Researcher: The target is a transposase IS200-like domain-containing protein from Microscilla.

Target sequence: MENNSKKFYERRSIRLPDYDYTQESLYYITLCCQHRLKLFGEVVNSELMPNAAGKMVEEEWKALTTRFPEIRLHAYVVMPNHFHAIVEMCSTEQMDSKNEKSPTLGNVIAGFKSIVTVNYIRGVKELGWQPFDKKVWQRNYWEHIIRNDQAYQKITDYIIENPIYWKEDDLYT

Starting minibinder: DENDDSFMTEEELEALVTAIMEYRGGQKAIEMEKNFNFIFSRAYKAATYSGLSADEITDLIWDLLDELEEEQ

Every structure and binding outcome here is predicted, not measured.

Trial 1 pairs F7P with A54Y. The binder's loop residue F7 rests against the target's P103 and N107, and A54, in helix 3, against A110. What happens?

Modeller: The pair is predicted to strengthen binding and becomes the running best. The pose shifts, and P7 only grazes N107. Y54 lies across the target's A110, K113 and S114 and hydrogen-bonds to T117. The ring probably covers surface that alanine cannot reach, though this trial cannot divide the credit.

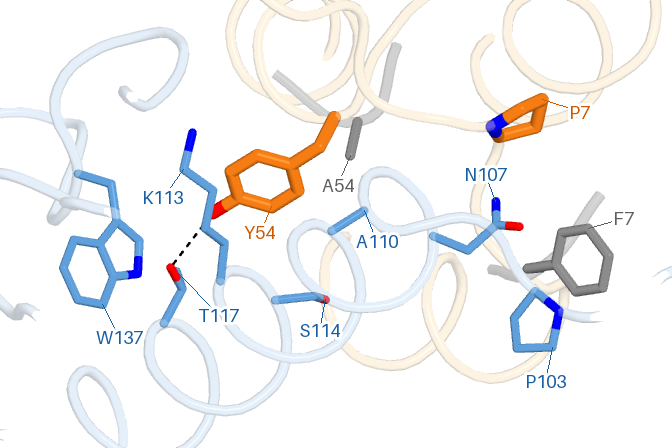
F7P and A54Y near the target's N107, A110, K113 and T117, with old side chains gray, new ones orange and target residues blue. Only one of the repeated predictions is pictured each time, with dashes for its possible hydrogen bonds; the text goes by what most predictions agree on, which may be fewer bonds.

Researcher: Trial 2 is L16F, in binder helix 1, where the leucine now contacts the target's T117.

Modeller: The modelled interaction gets stronger, so F16 joins the running best. It reaches S114 and V118 as well as T117, and the binder's M8 settles against S114. The broader ring likely covers this face of the target helix more fully.

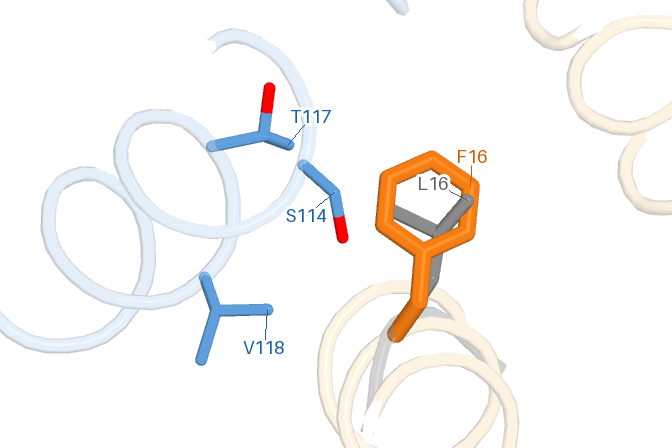
L16F beside the target's S114, T117 and V118.

Researcher: Trial 3 combines E12H and D59F. E12, in helix 1, forms a salt bridge with the target's R67, while D59, in helix 3, bridges to K135 and R139.

Modeller: This is computed to be highly unfavorable, and neither mutation is kept. The binder has no reliable predicted placement, so new contacts cannot be described. Removing acids that face positive target residues is a plausible cause, but their separate effects are unknown.

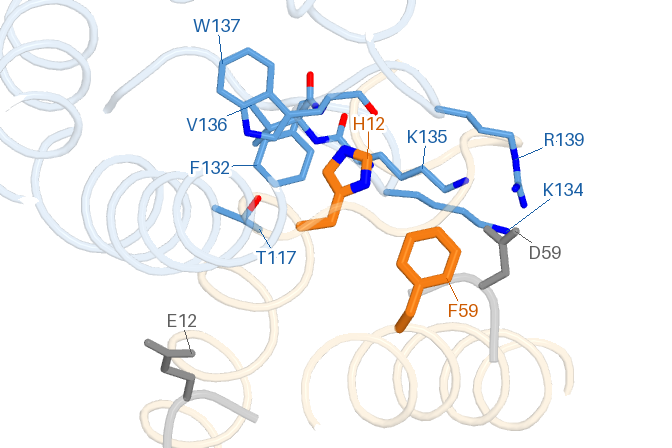
E12H and D59F overlaid on the earlier design's pose, with the target's K134, K135, W137 and R139.

Researcher: What about R24Q in trial 4? This helix 1 arginine makes no consistent contact with the target.

Modeller: It is expected to reduce affinity, and R24 stays. Glutamine makes no lasting contact either, while the binder's D66 gains a salt bridge to the target's K134. The contacts don't explain the result.

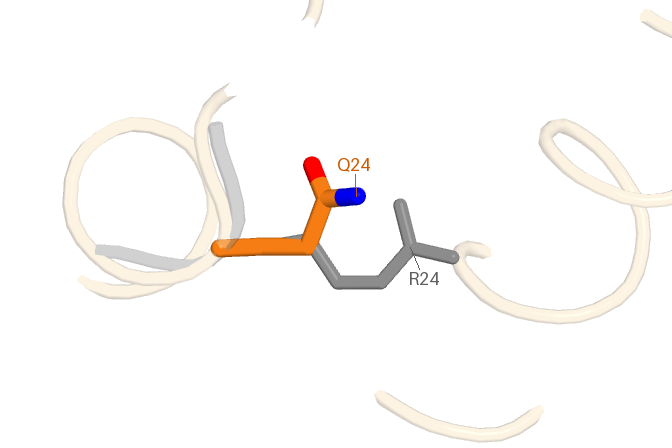
R24Q, with no target residue near enough to draw.

Researcher: Trial 5 is W62Y, in helix 3. The tryptophan lies against the target's K134 and hydrogen-bonds to its backbone.

Modeller: Predicted binding is essentially unchanged, and the running best keeps W62. Tyrosine preserves both interactions, presumably because it also offers an aromatic face and a hydrogen-bond donor.

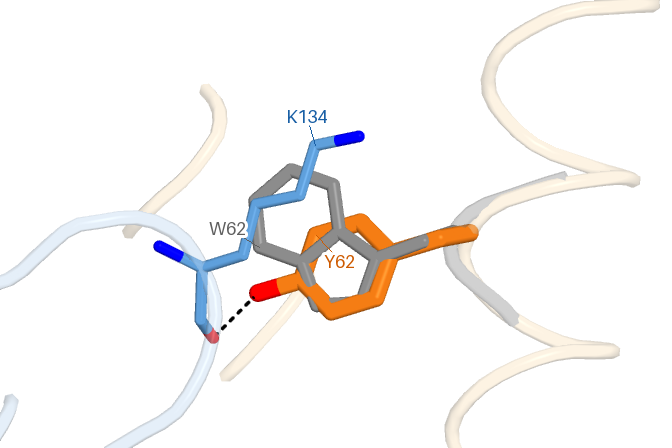
W62Y next to the target's K134.

Researcher: In trial 6, S6G alters a binder loop residue that just brushes the target's N107.

Modeller: The modelled interaction stays about the same, so serine remains. G6 skims the target's G106, N107 and A110. Elsewhere, the binder's Y54 gains contact with W137, and F16 loses V118. The serine side chain seems to contribute little.

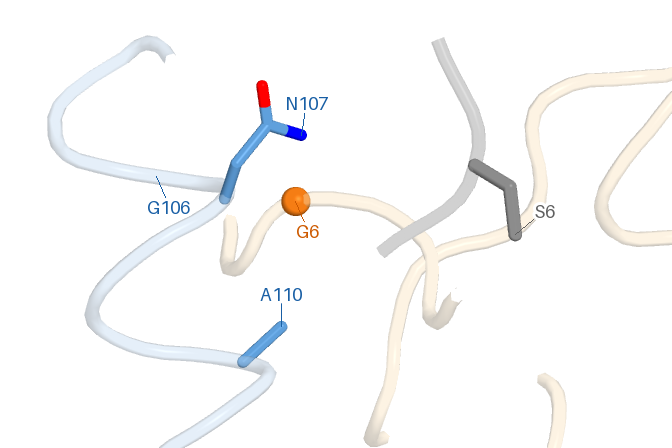
S6G near the target's G106, N107 and A110, with the old binder overlaid on the new pose.

Researcher: Trial 7 is Y54G. The binder's tyrosine covers A110, K113 and S114 and hydrogen-bonds to T117. How does glycine fare?

Modeller: It is predicted to diminish binding sharply and is dropped. G54 hardly reaches A110, and a new salt bridge from the binder's D66 to K134 does not compensate. Losing the ring's packing and hydrogen bond is the likely cost, and glycine may also loosen the helix.

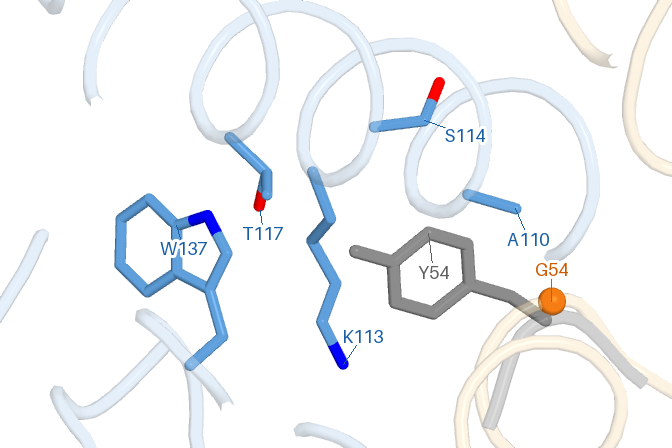
Y54G facing the target's A110, K113, S114 and T117.

Researcher: Trial 8 makes E12L alone, replacing the binder's salt-bridge partner for R67.

Modeller: The modelled interaction gets much weaker, so E12 is retained. Leucine nestles against the target's G111, S114 and I115 but cannot pair with the arginine. That suggests the charge pairing is worth more here than added nonpolar contact.

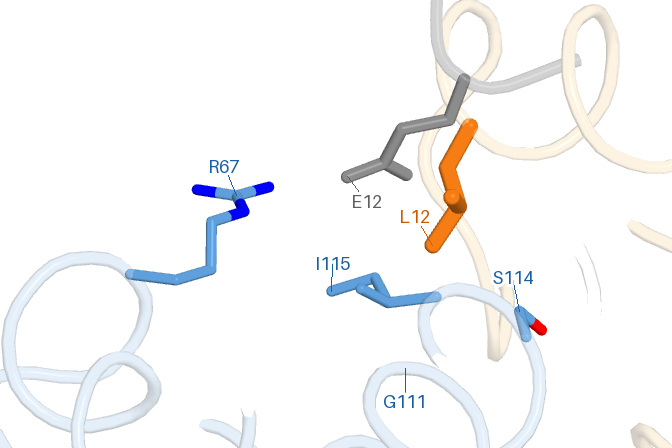
E12L among the target's R67, G111, S114 and I115.

Researcher: Trial 9 brings D5S together with E12W. The binder's loop residue D5 lightly touches N107, and E12 pairs with R67.

Modeller: Together they are computed to be unfavorable, and both are discarded. S5 grazes the target's R67, W12 rests on G111, and the binder's M8 loses S114. The missing salt bridge fits the other replacements of E12, although D5S may contribute.

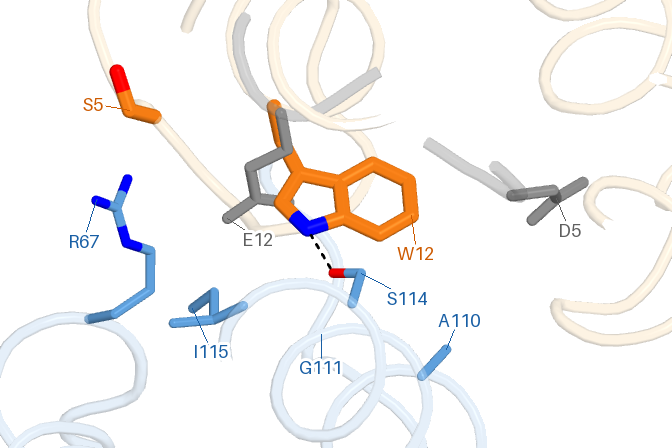
D5S and E12W with the target's R67, A110, G111 and S114.

Researcher: Trial 10 is Y54H, exchanging the binder ring that spans A110, K113 and S114 and bonds to T117.

Modeller: Histidine is expected to reduce affinity greatly, and tyrosine stays. H54 keeps the same packing partners but lacks the hydrogen bond, while the binder's E56 gains a salt bridge to R139. The shorter side chain probably cannot reach T117 as tyrosine's hydroxyl does.

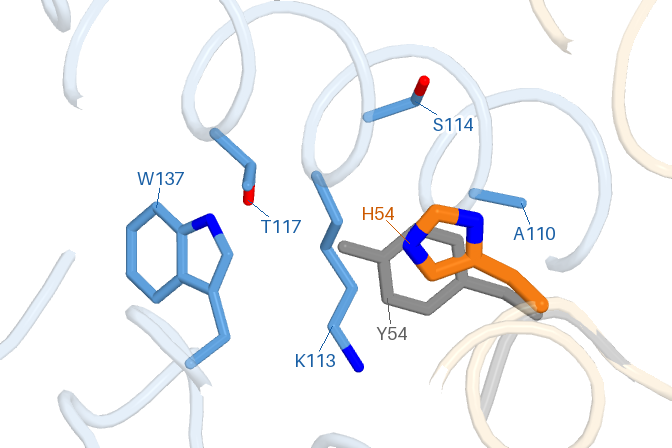
Y54H alongside the target's A110, K113, S114 and T117.

Researcher: Trial 11 combines A19T and W62Y. A19, in helix 1, sits against the target's V118 and I121, and W62 contacts K134 and bonds to its backbone.

Modeller: The combination is predicted to weaken binding severely and is not kept. The pose moves, T19 retains only I121, and the binder's E22 loses contact with K125. Y62 still engages K134. Since W62Y alone makes little difference on this running best, suspicion falls on threonine, whose branched, polar side chain may fit poorly in a snug hydrophobic spot.

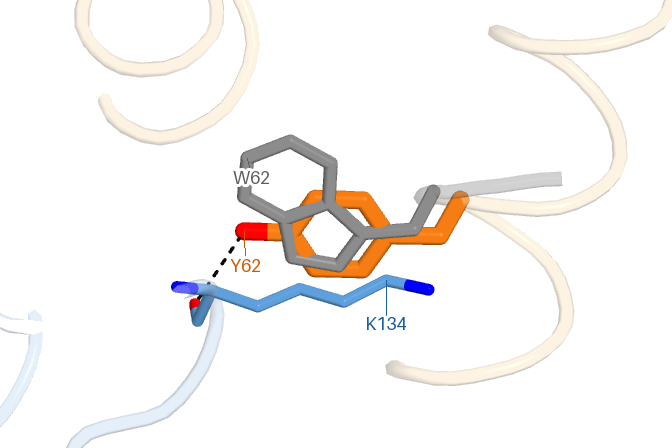
W62Y beside the target's K134.

Researcher: Trial 12 makes D5E and I20T. The binder's D5 has only glancing contact with N107, as does I20, in helix 1, with I121.

Modeller: These are computed to be strongly unfavorable, so the running best stands. Both faint contacts persist, but the binder's E22 again loses K125. Threonine might disturb the packing or stability of helix 1, though the contacts hardly explain so large an effect, and neither mutation is isolated.

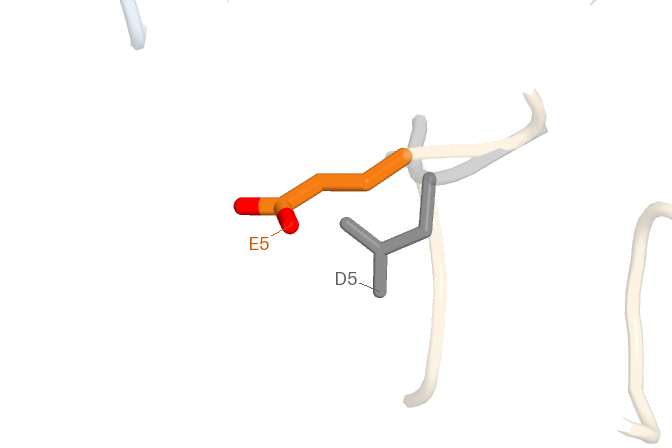
D5E, with no target residue within drawing range.

Researcher: Trial 13 is M8L. This methionine, in the binder loop before helix 1, leans on the target's S114.

Modeller: Leucine is predicted to boost binding and enters the running best. L8 keeps S114 and adds A110. Its compact, branched shape may sit more snugly against these small target residues than flexible methionine does.

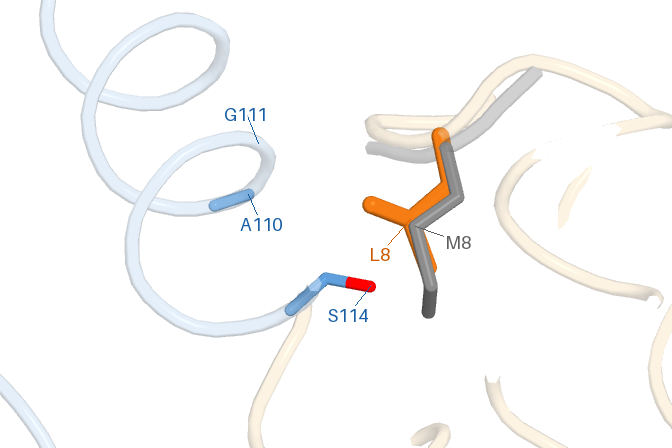
M8L by the target's A110, G111 and S114.

Researcher: Trial 14 is Y54M. The binder's tyrosine still lies over A110, K113 and S114, bonded to T117.

Modeller: The modelled interaction weakens, and Y54 remains. Methionine holds A110 and S114 but loses K113 and the T117 hydrogen bond. Elsewhere, the binder's E22 gains a backbone hydrogen bond with K125, and E56 a salt bridge with R139. Like glycine and histidine, methionine misses T117, suggesting that tyrosine's reach and hydroxyl matter.

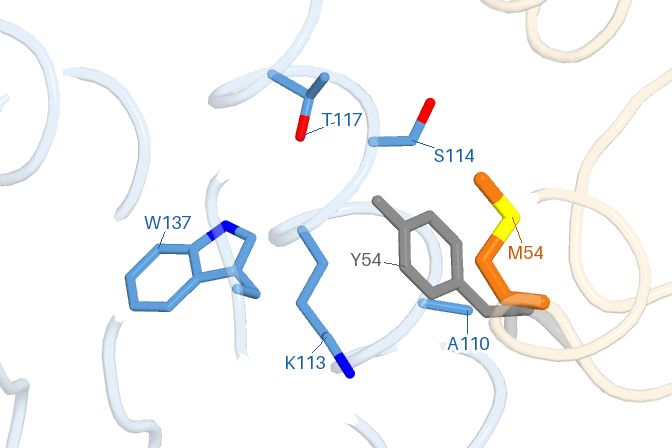
Y54M opposite the target's A110, K113, S114 and T117.

Researcher: Trial 15 makes W62Y with L8 now present. The binder's tryptophan still contacts K134 and bonds to its backbone.

Modeller: Here it is expected to reduce affinity, so W62 stays. Y62 preserves both interactions, but the binder's D55 loses its salt bridge to the target's K113. That may account for the decline, and it suggests a substitution tolerated in one design can be costly in a close relative.

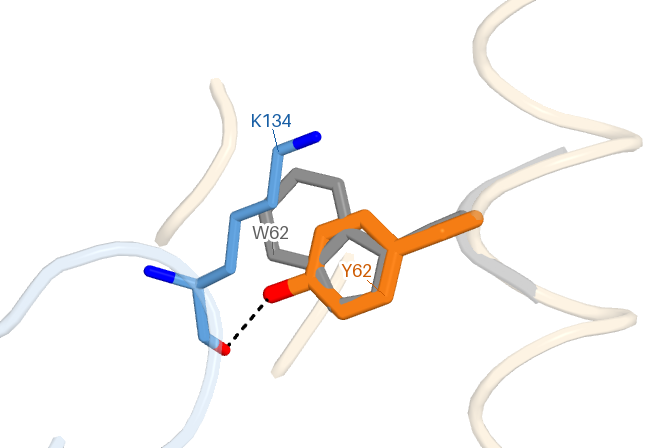
W62Y and the target's K134.

Researcher: Which design is best overall?

Modeller: The one from trial 13, carrying F7P, M8L, L16F and A54Y. It is predicted to bind far more strongly than the starting design, with a confidently modelled interface.

Its sequence: DENDDSPLTEEELEAFVTAIMEYRGGQKAIEMEKNFNFIFSRAYKAATYSGLSYDEITDLIWDLLDELEEEQ

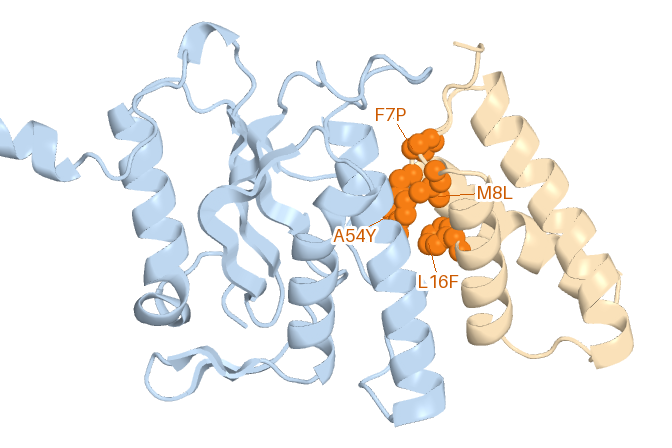
The whole final complex, with the target pale blue, the binder pale orange and side chains that differ from the start as orange spheres.

Researcher: What does this target want from a binder?

Modeller: The predictions favor close packing along the target helix from A110 to I121. On the binder, that means leucine at 8, phenylalanine at 16, a small alanine at 19 and, most clearly, tyrosine at 54 to cover the surface and hydrogen-bond to T117. The binder's Y23, never varied, extends the packing to V124 and F132 and bonds to the F132 backbone.

Around this, they favor binder acids facing the target's positive residues: E12 with R67, E22 with K125, D55 with K113, and D59 with K135 and R139. Only E12 is tested alone. At binder position 62, an aromatic hydrogen-bond donor suits K134, with tryptophan the safer choice.

They argue against trading E12's charge for hydrophobic bulk, shrinking Y54 or losing its hydrogen bond, and, less certainly, putting threonine at 19 or 20. Even R24, with no stable target contact, is predicted to be better kept than changed to glutamine.